Q: What chemical problem does this site on an archaeal PRC-barrel domain-containing protein pose for a nanobody?

A: It mixes greasy side chains and exposed strand backbone with many acidic groups. A binder has to cover the nonpolar patches while supplying partners for the polar atoms it takes away from water. All structures and binding effects here are computed estimates that would need experiments to confirm them.

Q: Here are the sequences, each numbered consecutively, without an antibody numbering scheme.

Target: MVKLILARQLAGRKLITNDGEEIGRLVDILINEKNGKLETLVVEPNPDNLTMRKMKKEEGLVYIPYTAILAASDYVIVDKKSFM

Starting nanobody, the initial incumbent: QVQLVESGGGVVQPGRSLRLSCAASGSLSNIAKVGWYRQAPGKQRELVASILSYSGRTNYADSVKGRFTISRDNSKNTMYLQMNSLKPEDTAVYYCYALAVTVDSSGVVNIEYYWGQGTQVTVSS

Predicted starting complex, target first:
Amino acid sequence: MVKLILARQLAGRKLITNDGEEIGRLVDILINEKNGKLETLVVEPNPDNLTMRKMKKEEGLVYIPYTAILAASDYVIVDKKSFM
Amino acid sequence: QVQLVESGGGVVQPGRSLRLSCAASGSLSNIAKVGWYRQAPGKQRELVASILSYSGRTNYADSVKGRFTISRDNSKNTMYLQMNSLKPEDTAVYYCYALAVTVDSSGVVNIEYYWGQGTQVTVSS
């Protein structure tokens, strides 16, 4: 319950790397249903971002590990090395 | 083992409606997205509609926007595609799918598609 509320609260926020690149927008967060932990970020990629152009896409979306998150406020700050 | 089973296909006249259902046998875990693809004769499969598992954000092909609605009933482990104002160009085999996403201990993201066997929709006079 709390994790679903958090996912809904964070959906739509921009993702920015630790070096300032705007890589896209968070559109969902997946949980591991066995342990209830947040596992995966679902990202609508910024098509102009070079890093995201290199990422594998599934139906236009990019999937990165939740552990890439460094901070979450008005923006979601991610560690670029954790998903490249 | 999970199987997806479509139902509700058939032959209808233009302008009519159909409702497709997709039921999962067994427990689907780590599902990021569920939805529908279709494949007309001589064409590649194309995405029709999808819905994200937690946010519920939907996506539709331009050719079906305003006519088709995807929905989900988690209590029944079933999803639906309401298809209104059907046209001959909607004729295709419709496949439901589920996209599973996991992250291993090394941080590697793994993606797997589960597909139904398809249900025929034919729109003709």
């Amino acid at each position: 319950m709390v994790k679903l509320i958090l996912a809904r609260q964070l959906a739509g926020r921009k993702l920015i790397t630790n070096d300032g690149e705007e890589i896209g927008r968070l559109v969902d967060i997946l949980i591991n249903e066995k342990n209830g932990k947040l596992e995966t970020l679902v990202v609508e990629p910024n098509p102009d971002n070079l890093t995201m152009r290199k990422m594998k896409k599934e139906e236009g979306l990019v999937y990165i590990p939740y552990t890439a998150i460094l901070a979450a406020s008005d923006y979601v700050i991610v560690d670029k090395k954790s998903f490249m | 083992q999970v199987q997806l089973v479509e139902s509700g296909g058939g032959v209808v006249q233009p302008g009519r409606s159909l409702r497709l259902s997709c039921a999962a046998s067994g427990s689907l875990s780590n599902i990021a997205k569920v939805g529908w693809y279709r494949q007309a004769p001589g064409k590649q499969r194309e995405l029709v509609a999808s819905i994200l598992s937690y946010s519920g954000r939907t996506n539709y092909a331009d050719s079906v926007k305003g006519r088709f609605t995807i929905s989900r009933d988690n209590s029944k482990n079933t999803m639906y595609l309401q298809m209104n104002s059907l046209k001959p160009e909607d004729t295709a085999v419709y496949y439901c799918y589920a996209l599973a996403v996991t992250v291993d201990s090394s941080g590697v993201v793994n993606i797997e598609y589960y597909w139904g066997q398809g249900t025929q929709v034919t729109v003709s006079s």

Every design modifies the incumbent, the best so far. Swaps always refer to the binder. What does S55N in CDR2 do?

A: It ranks far worse, with no reliable binding pose. Binder Ser55 sits against target Asp28, hydrogen-bonding to it through its own backbone and also to the backbone of target Val27. Asparagine is polar too, but probably too long for this close fit.

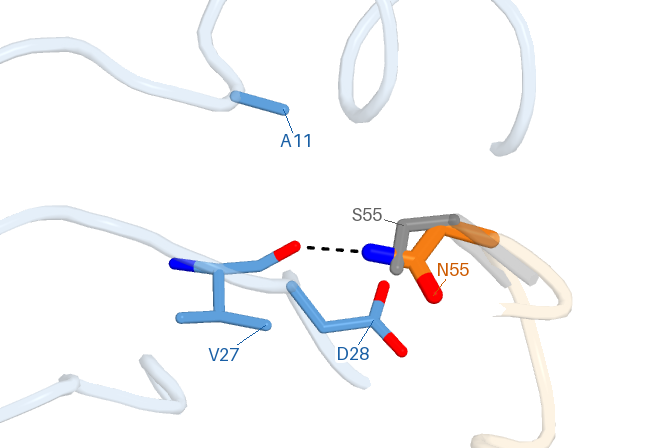
S55N near target Val27 and Asp28, with the old side chain gray, the new one orange and target residues blue. The close-ups each come from a single predicted structure, whose polar contacts are dashed; the text goes by what most predictions agree on, which may be fewer bonds.

Q: What about Y54R in CDR2 with Y113D in CDR3?

A: The calculation strongly disfavors the pair and cannot place the nanobody with confidence. Binder Tyr54 covers target Leu4, Asp28, Leu30 and Ile31, a largely greasy patch ill suited to arginine. Binder Tyr113 hydrogen-bonds to target Glu58, which aspartate could repel. Either swap might be responsible.

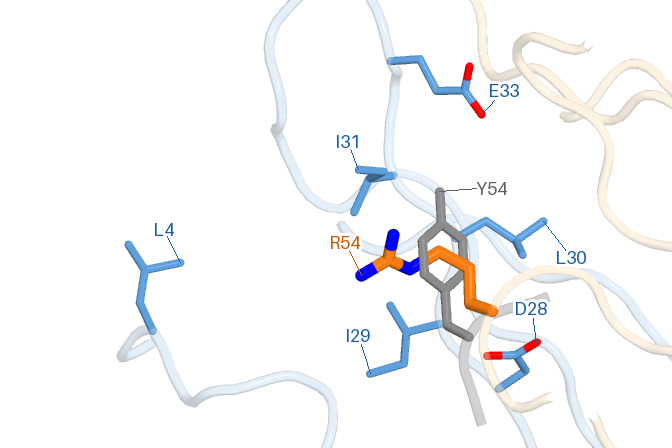
Y54R beside target Leu4, Asp28, Leu30 and Ile31.

Q: And R57T in CDR2 with L99F in CDR3?

A: This design ranks much worse, and its pose is uncertain. Threonine cannot keep binder Arg57's salt bridge to target Glu44, while phenylalanine adds bulk where Leu99 only grazes target Glu58 and Tyr63. Their effects cannot be separated.

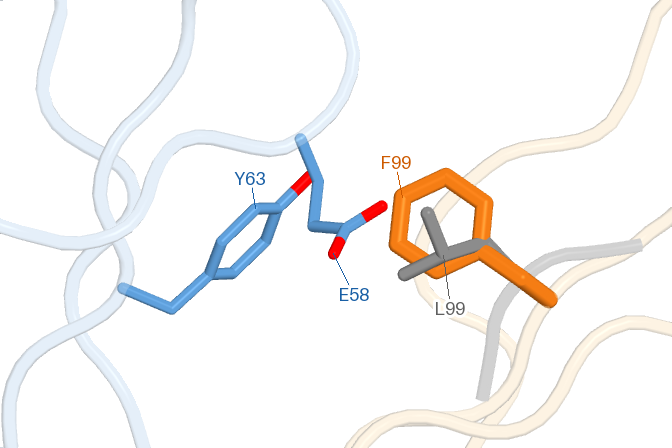
L99F with target Glu58 and Tyr63.

Q: How do L52F, Y97F, V101P and Y113F fare together?

A: They are heavily disfavored, and no clear complex emerges. The binder's tyrosines lose the hydroxyls that bond to target Glu59 and Glu58. Position 52 grows against target Val27 and Asp28, and proline constrains CDR3 where Val101 meets target Leu30, Thr40 and Tyr63. No single cause stands out.

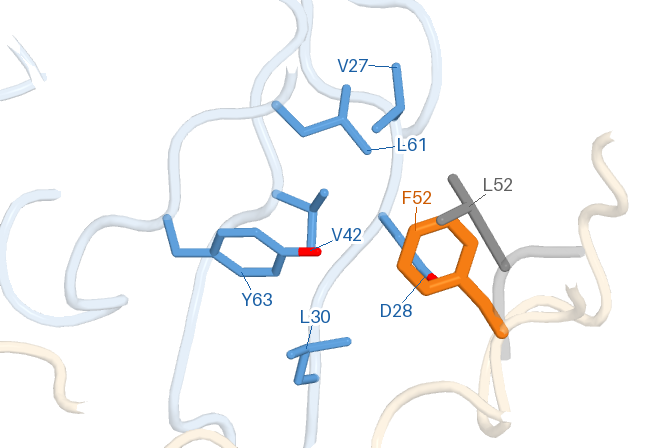
L52F near target Val27, Asp28 and Leu30.

Q: What happens with K33T in CDR1 plus R57F?

A: The ranking falls sharply, and docking becomes unreliable. Binder Lys33 and Arg57 form salt bridges with target Glu59 and Glu44, respectively. Removing both charges may weaken attraction to this acidic surface, though they need not matter equally.

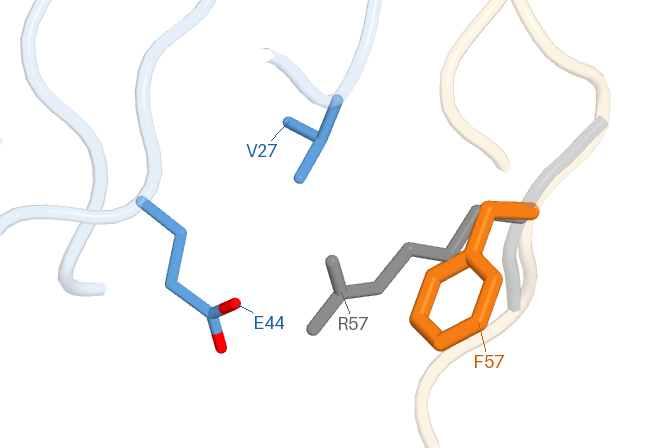
R57F laid onto the earlier design's pose, with target Val27 and Glu44.

Q: What does Y97G, at the base of CDR3, do?

A: It ranks about the same, so the incumbent stays. Binder Tyr97 touches and hydrogen-bonds to target Glu59, whereas glycine makes no lasting contact, and binder Val103 also leaves target Pro65. The tyrosine seems dispensable, perhaps because binder Lys33 and Tyr37 also serve Glu59.

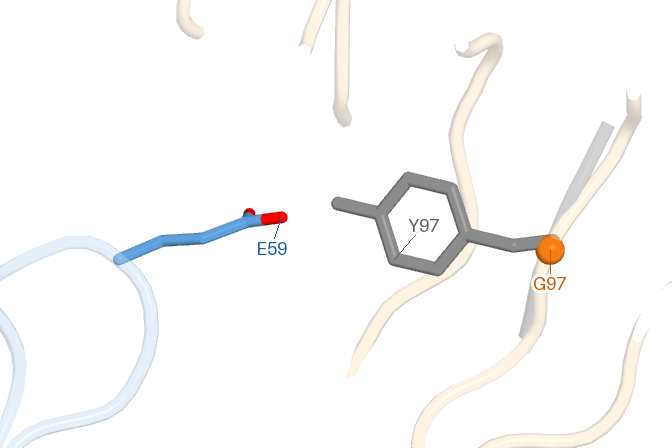
Y97G next to target Glu59.

Q: And L99E with V101I, both in CDR3?

A: The calculation disfavors them by a wide margin, finding no dependable pose. Glutamate brings negative charge near target Glu58, and isoleucine may crowd Val101's spot against target Leu30, Thr40 and Tyr63. Both explanations are plausible.

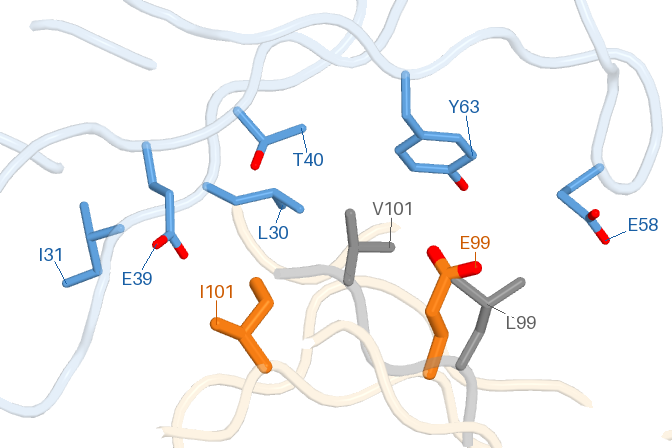
V101I and L99E laid onto the earlier design's pose, near target Leu30, Thr40, Glu58 and Tyr63.

Q: What about S55R with Y113F?

A: These rank far worse, with the binding mode unresolved. Arginine might seem a natural partner for target Asp28, but it is much larger than the serine nestled there. Phenylalanine also gives up the hydrogen bond to target Glu58, so the blame is unclear.

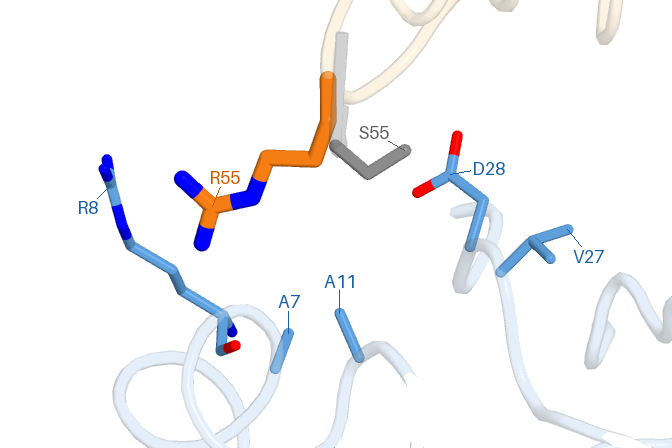
S55R among target Arg8, Ala11, Val27 and Asp28.

Q: How does S29F in CDR1 do with L52I, S53T and R57N in CDR2?

A: It is strongly disfavored, and the model settles on no convincing arrangement. Binder Ser29 and Ser53, which skim target Glu33 and Asp28, both grow. Isoleucine shifts the branching against target Val27, and asparagine forfeits the salt bridge to target Glu44. Any of these could contribute.

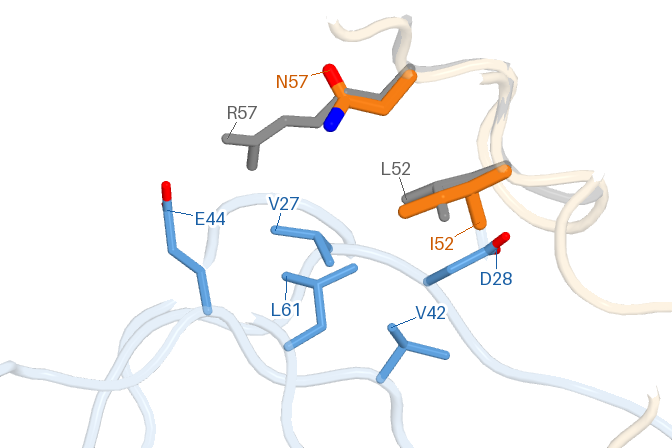
L52I and R57N laid onto the earlier design's pose, near target Val27, Asp28 and Glu44.

Q: What does Y54L do alone?

A: It ranks much worse, leaving the pose in doubt. Leucine is greasy enough for target Leu4, Leu30 and Ile31, so hydrophobicity alone appears insufficient. Tyrosine's broad ring, and possibly its hydroxyl, may be what fits.

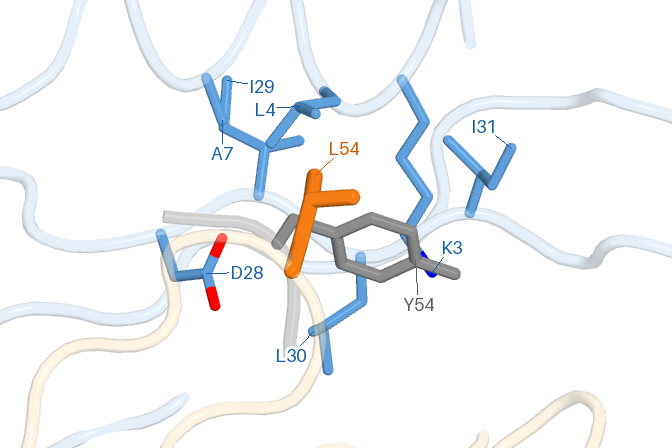
Y54L beside target Leu4, Asp28, Leu30 and Ile31.

Q: And A32W in CDR1?

A: The calculation heavily disfavors it and offers no trustworthy complex. Binder Ala32 rests its methyl group on target Leu30. Tryptophan probably needs more room than this spot provides.

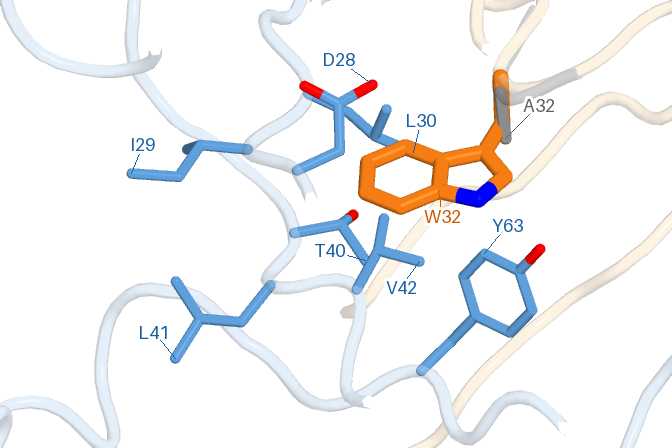
A32W laid onto the earlier design's pose, near target Leu30, Val42 and Tyr63.

Q: What about N30H in CDR1 with Y113K?

A: This design ranks better and becomes the incumbent. Where binder Asn30 only brushes the target, His30 lies against target Asn32 and hydrogen-bonds to Glu39. Lys113 trades tyrosine's hydrogen bond for a looser contact with target Glu58, bringing a complementary charge.

Elsewhere, binder Ser29 gains a backbone-to-backbone hydrogen bond with target Glu33, binder Lys33 a salt bridge to target Glu58, and binder Tyr54 a hydrogen bond to target Ile31's backbone. Binder Tyr97 and Val103 lose packing against target Glu59 and Glu39. The richer polar network may explain the gain, but neither swap can be credited alone.

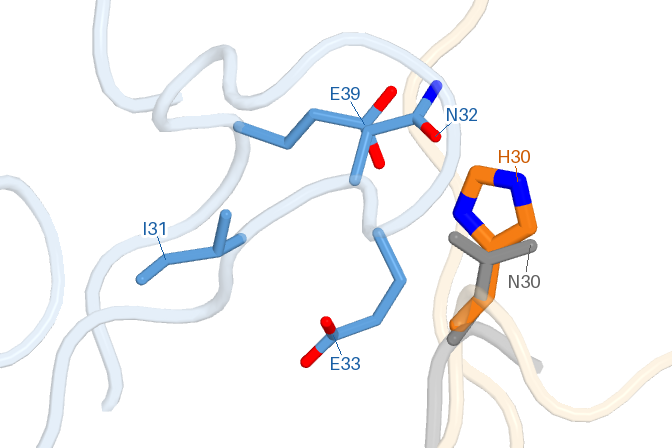
N30H with target Asn32, Glu33 and Glu39.

Q: On that incumbent, how do S29R, A32V, S53N and I111V fare?

A: They rank far worse, with no assured pose. The binder gains bulk at position 29 beside target Glu33 and Lys34, at 32 against target Leu30, and at 53 near target Asp28. Position 111 shrinks against target Tyr63. Crowding or lost packing could be at work.

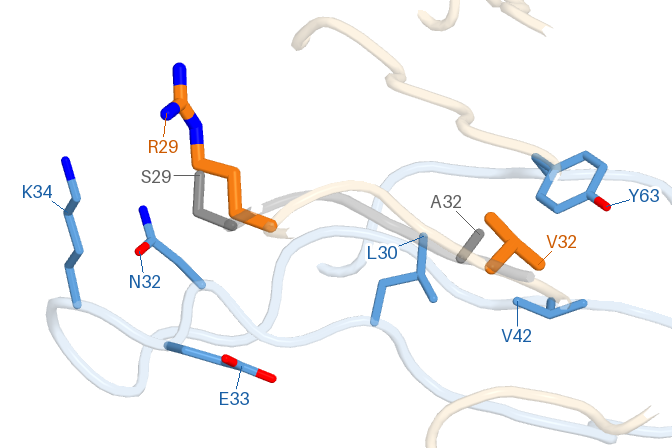
S29R and A32V near target Leu30, Glu33 and Lys34.

Q: And S50G with S55K, both in CDR2?

A: The pair is strongly disfavored, and its placement is unclear. Binder Ser50 hardly reaches target Glu59, though glycine could loosen the binder itself. Lysine again puts a longer side chain against target Val27 and Asp28, consistent with position 55 being cramped.

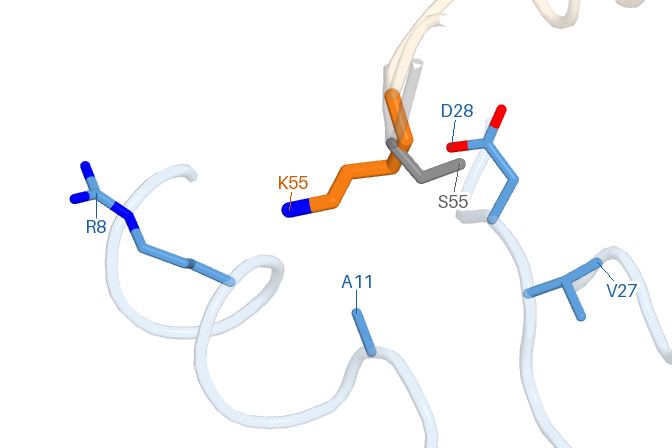
S55K among target Arg8, Ala11, Val27 and Asp28.

Q: What does R57Y do alone?

A: The ranking is essentially unchanged, and the incumbent stays. Binder Arg57 touches target Val27 and pairs with Glu44, but also lies near the like-charged target Arg25. Tyrosine sheds both attraction and repulsion while covering target Ala11 and Val27, and binder Tyr54 regains packing against target Asp28. These changes seem to balance, so the salt bridge is replaceable.

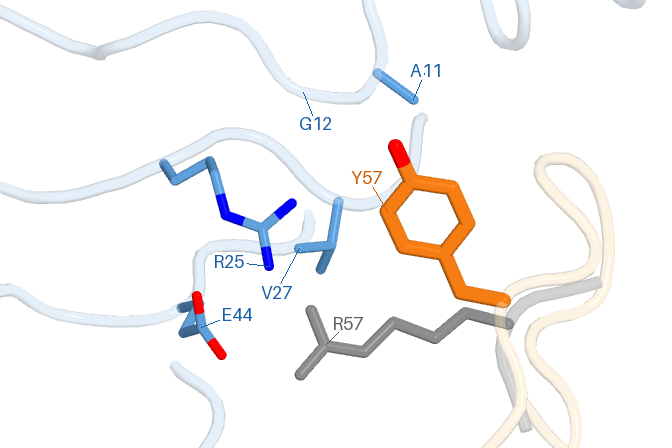
R57Y with target Ala11, Arg25, Val27 and Glu44.

Q: What about L99I?

A: The calculation favors it, making this the incumbent. Binder Leu99 by now touches target Glu58 and Tyr63, while Ile99 keeps only Glu58. Binder Tyr97 recovers its packing against target Glu59, and binder Lys113 loses its own against Glu58. These contacts do not explain the gain; isoleucine's branching may help shape CDR3.

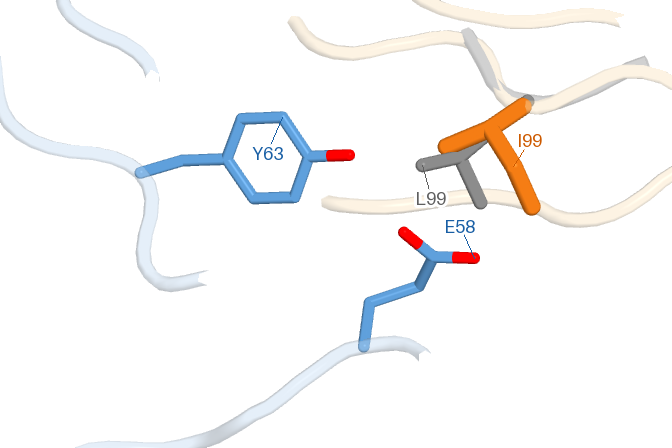
L99I beside target Glu58 and Tyr63.

Q: How do A32P, Y54S, S55G and R57I do together?

A: They rank much worse, and no credible pose results. Serine removes binder Tyr54's ring from target Leu4, Leu30 and Ile31, along with its hydroxyl. Glycine drops Ser55's hydroxyl beside target Val27, isoleucine cannot pair with target Glu44, and proline may distort CDR1 at target Leu30. The effects are entangled.

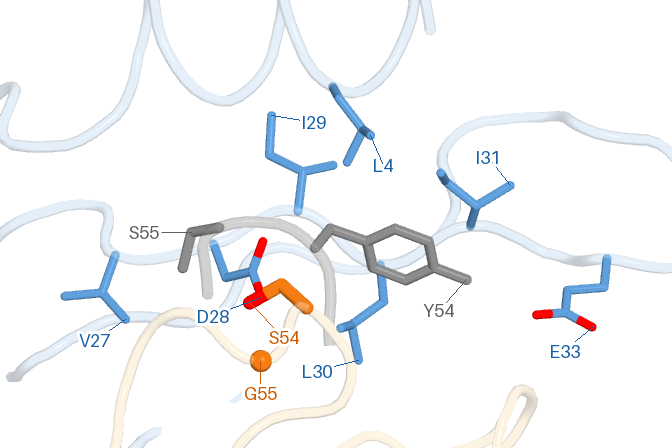
Y54S and S55G near target Leu4, Val27, Asp28, Leu30 and Ile31.

Q: And L28N in CDR1 with R57Y, Y97G and I111M?

A: This combination is favored and takes over as incumbent. Binder position 28 has no persistent target contact before or after. Tyr57 exchanges the salt bridge to target Glu44 for contact with target Ala11, keeping Val27, and Gly97 lets go of target Glu59. Met111 meets target Glu58 and Tyr63 just as isoleucine does, while binder Val101 loses target Thr40.

R57Y and Y97G are each neutral in earlier settings, so the gain could come from the other swaps or from the combination. The contacts do not settle it.

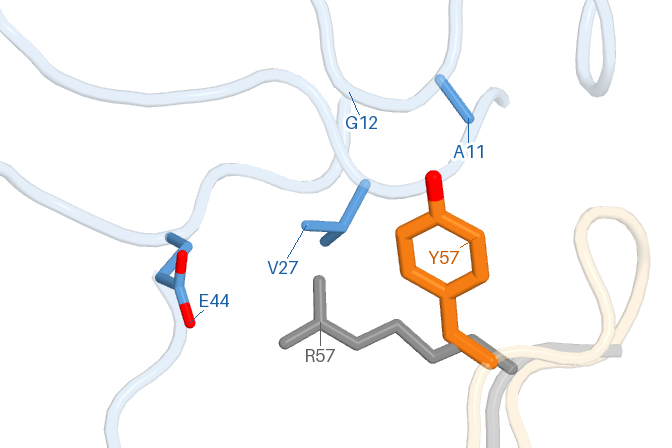
R57Y with target Ala11, Gly12, Val27 and Glu44.

Q: Which design is best overall?

A: That one. It carries L28N, N30H, R57Y, Y97G, L99I, I111M and Y113K, ranks far better than the start, and has a confidently predicted interface.

Final sequence: QVQLVESGGGVVQPGRSLRLSCAASGSNSHIAKVGWYRQAPGKQRELVASILSYSGYTNYADSVKGRFTISRDNSKNTMYLQMNSLKPEDTAVYYCGAIAVTVDSSGVVNMEKYWGQGTQVTVSS

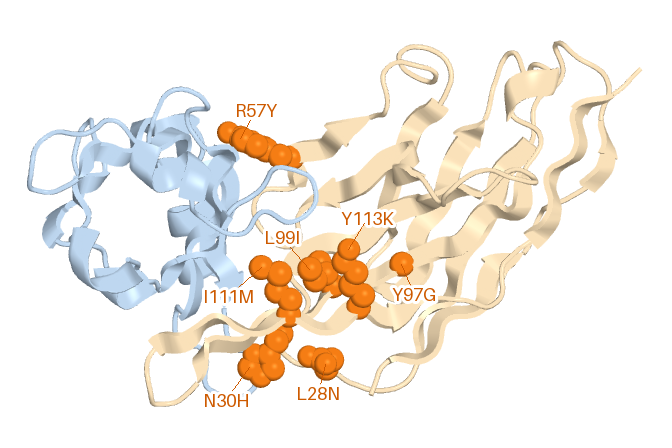
The final complex, with the target pale blue, the binder pale orange and side chains that differ from the start as orange spheres.

Q: What does this target want from a binder?

A: The predictions favor a close fit along the target strand from Val27 to Ile31. Binder Tyr54 spreads an aromatic ring over the greasy patch and hydrogen-bonds to target Ile31 and Glu33. Small Ser55 bonds to the strand, little Ala32 meets target Leu30, and Leu52 covers target Val27.

Around this core, they favor hydrogen-bond donors and positive charge facing the target's acids: binder His30 for Glu39, Lys33 for Glu58 and Glu59, Tyr37 for Glu59, and Lys113 for a salt bridge to Glu58. Binder Ser29 pairs its backbone with target Glu33. In CDR3, nonpolar Val101, Val109 and Met111 cover target Tyr63, and isoleucine is preferred to leucine at 99. Position 57 accepts arginine or tyrosine, and 97 needs no side chain.

The clearest things to avoid are replacing Tyr54 with an aliphatic residue and adding bulk at 32 or 55. Acids at binder positions 99 and 113, near target Glu58, also look unfavorable, although that evidence comes only from combined swaps.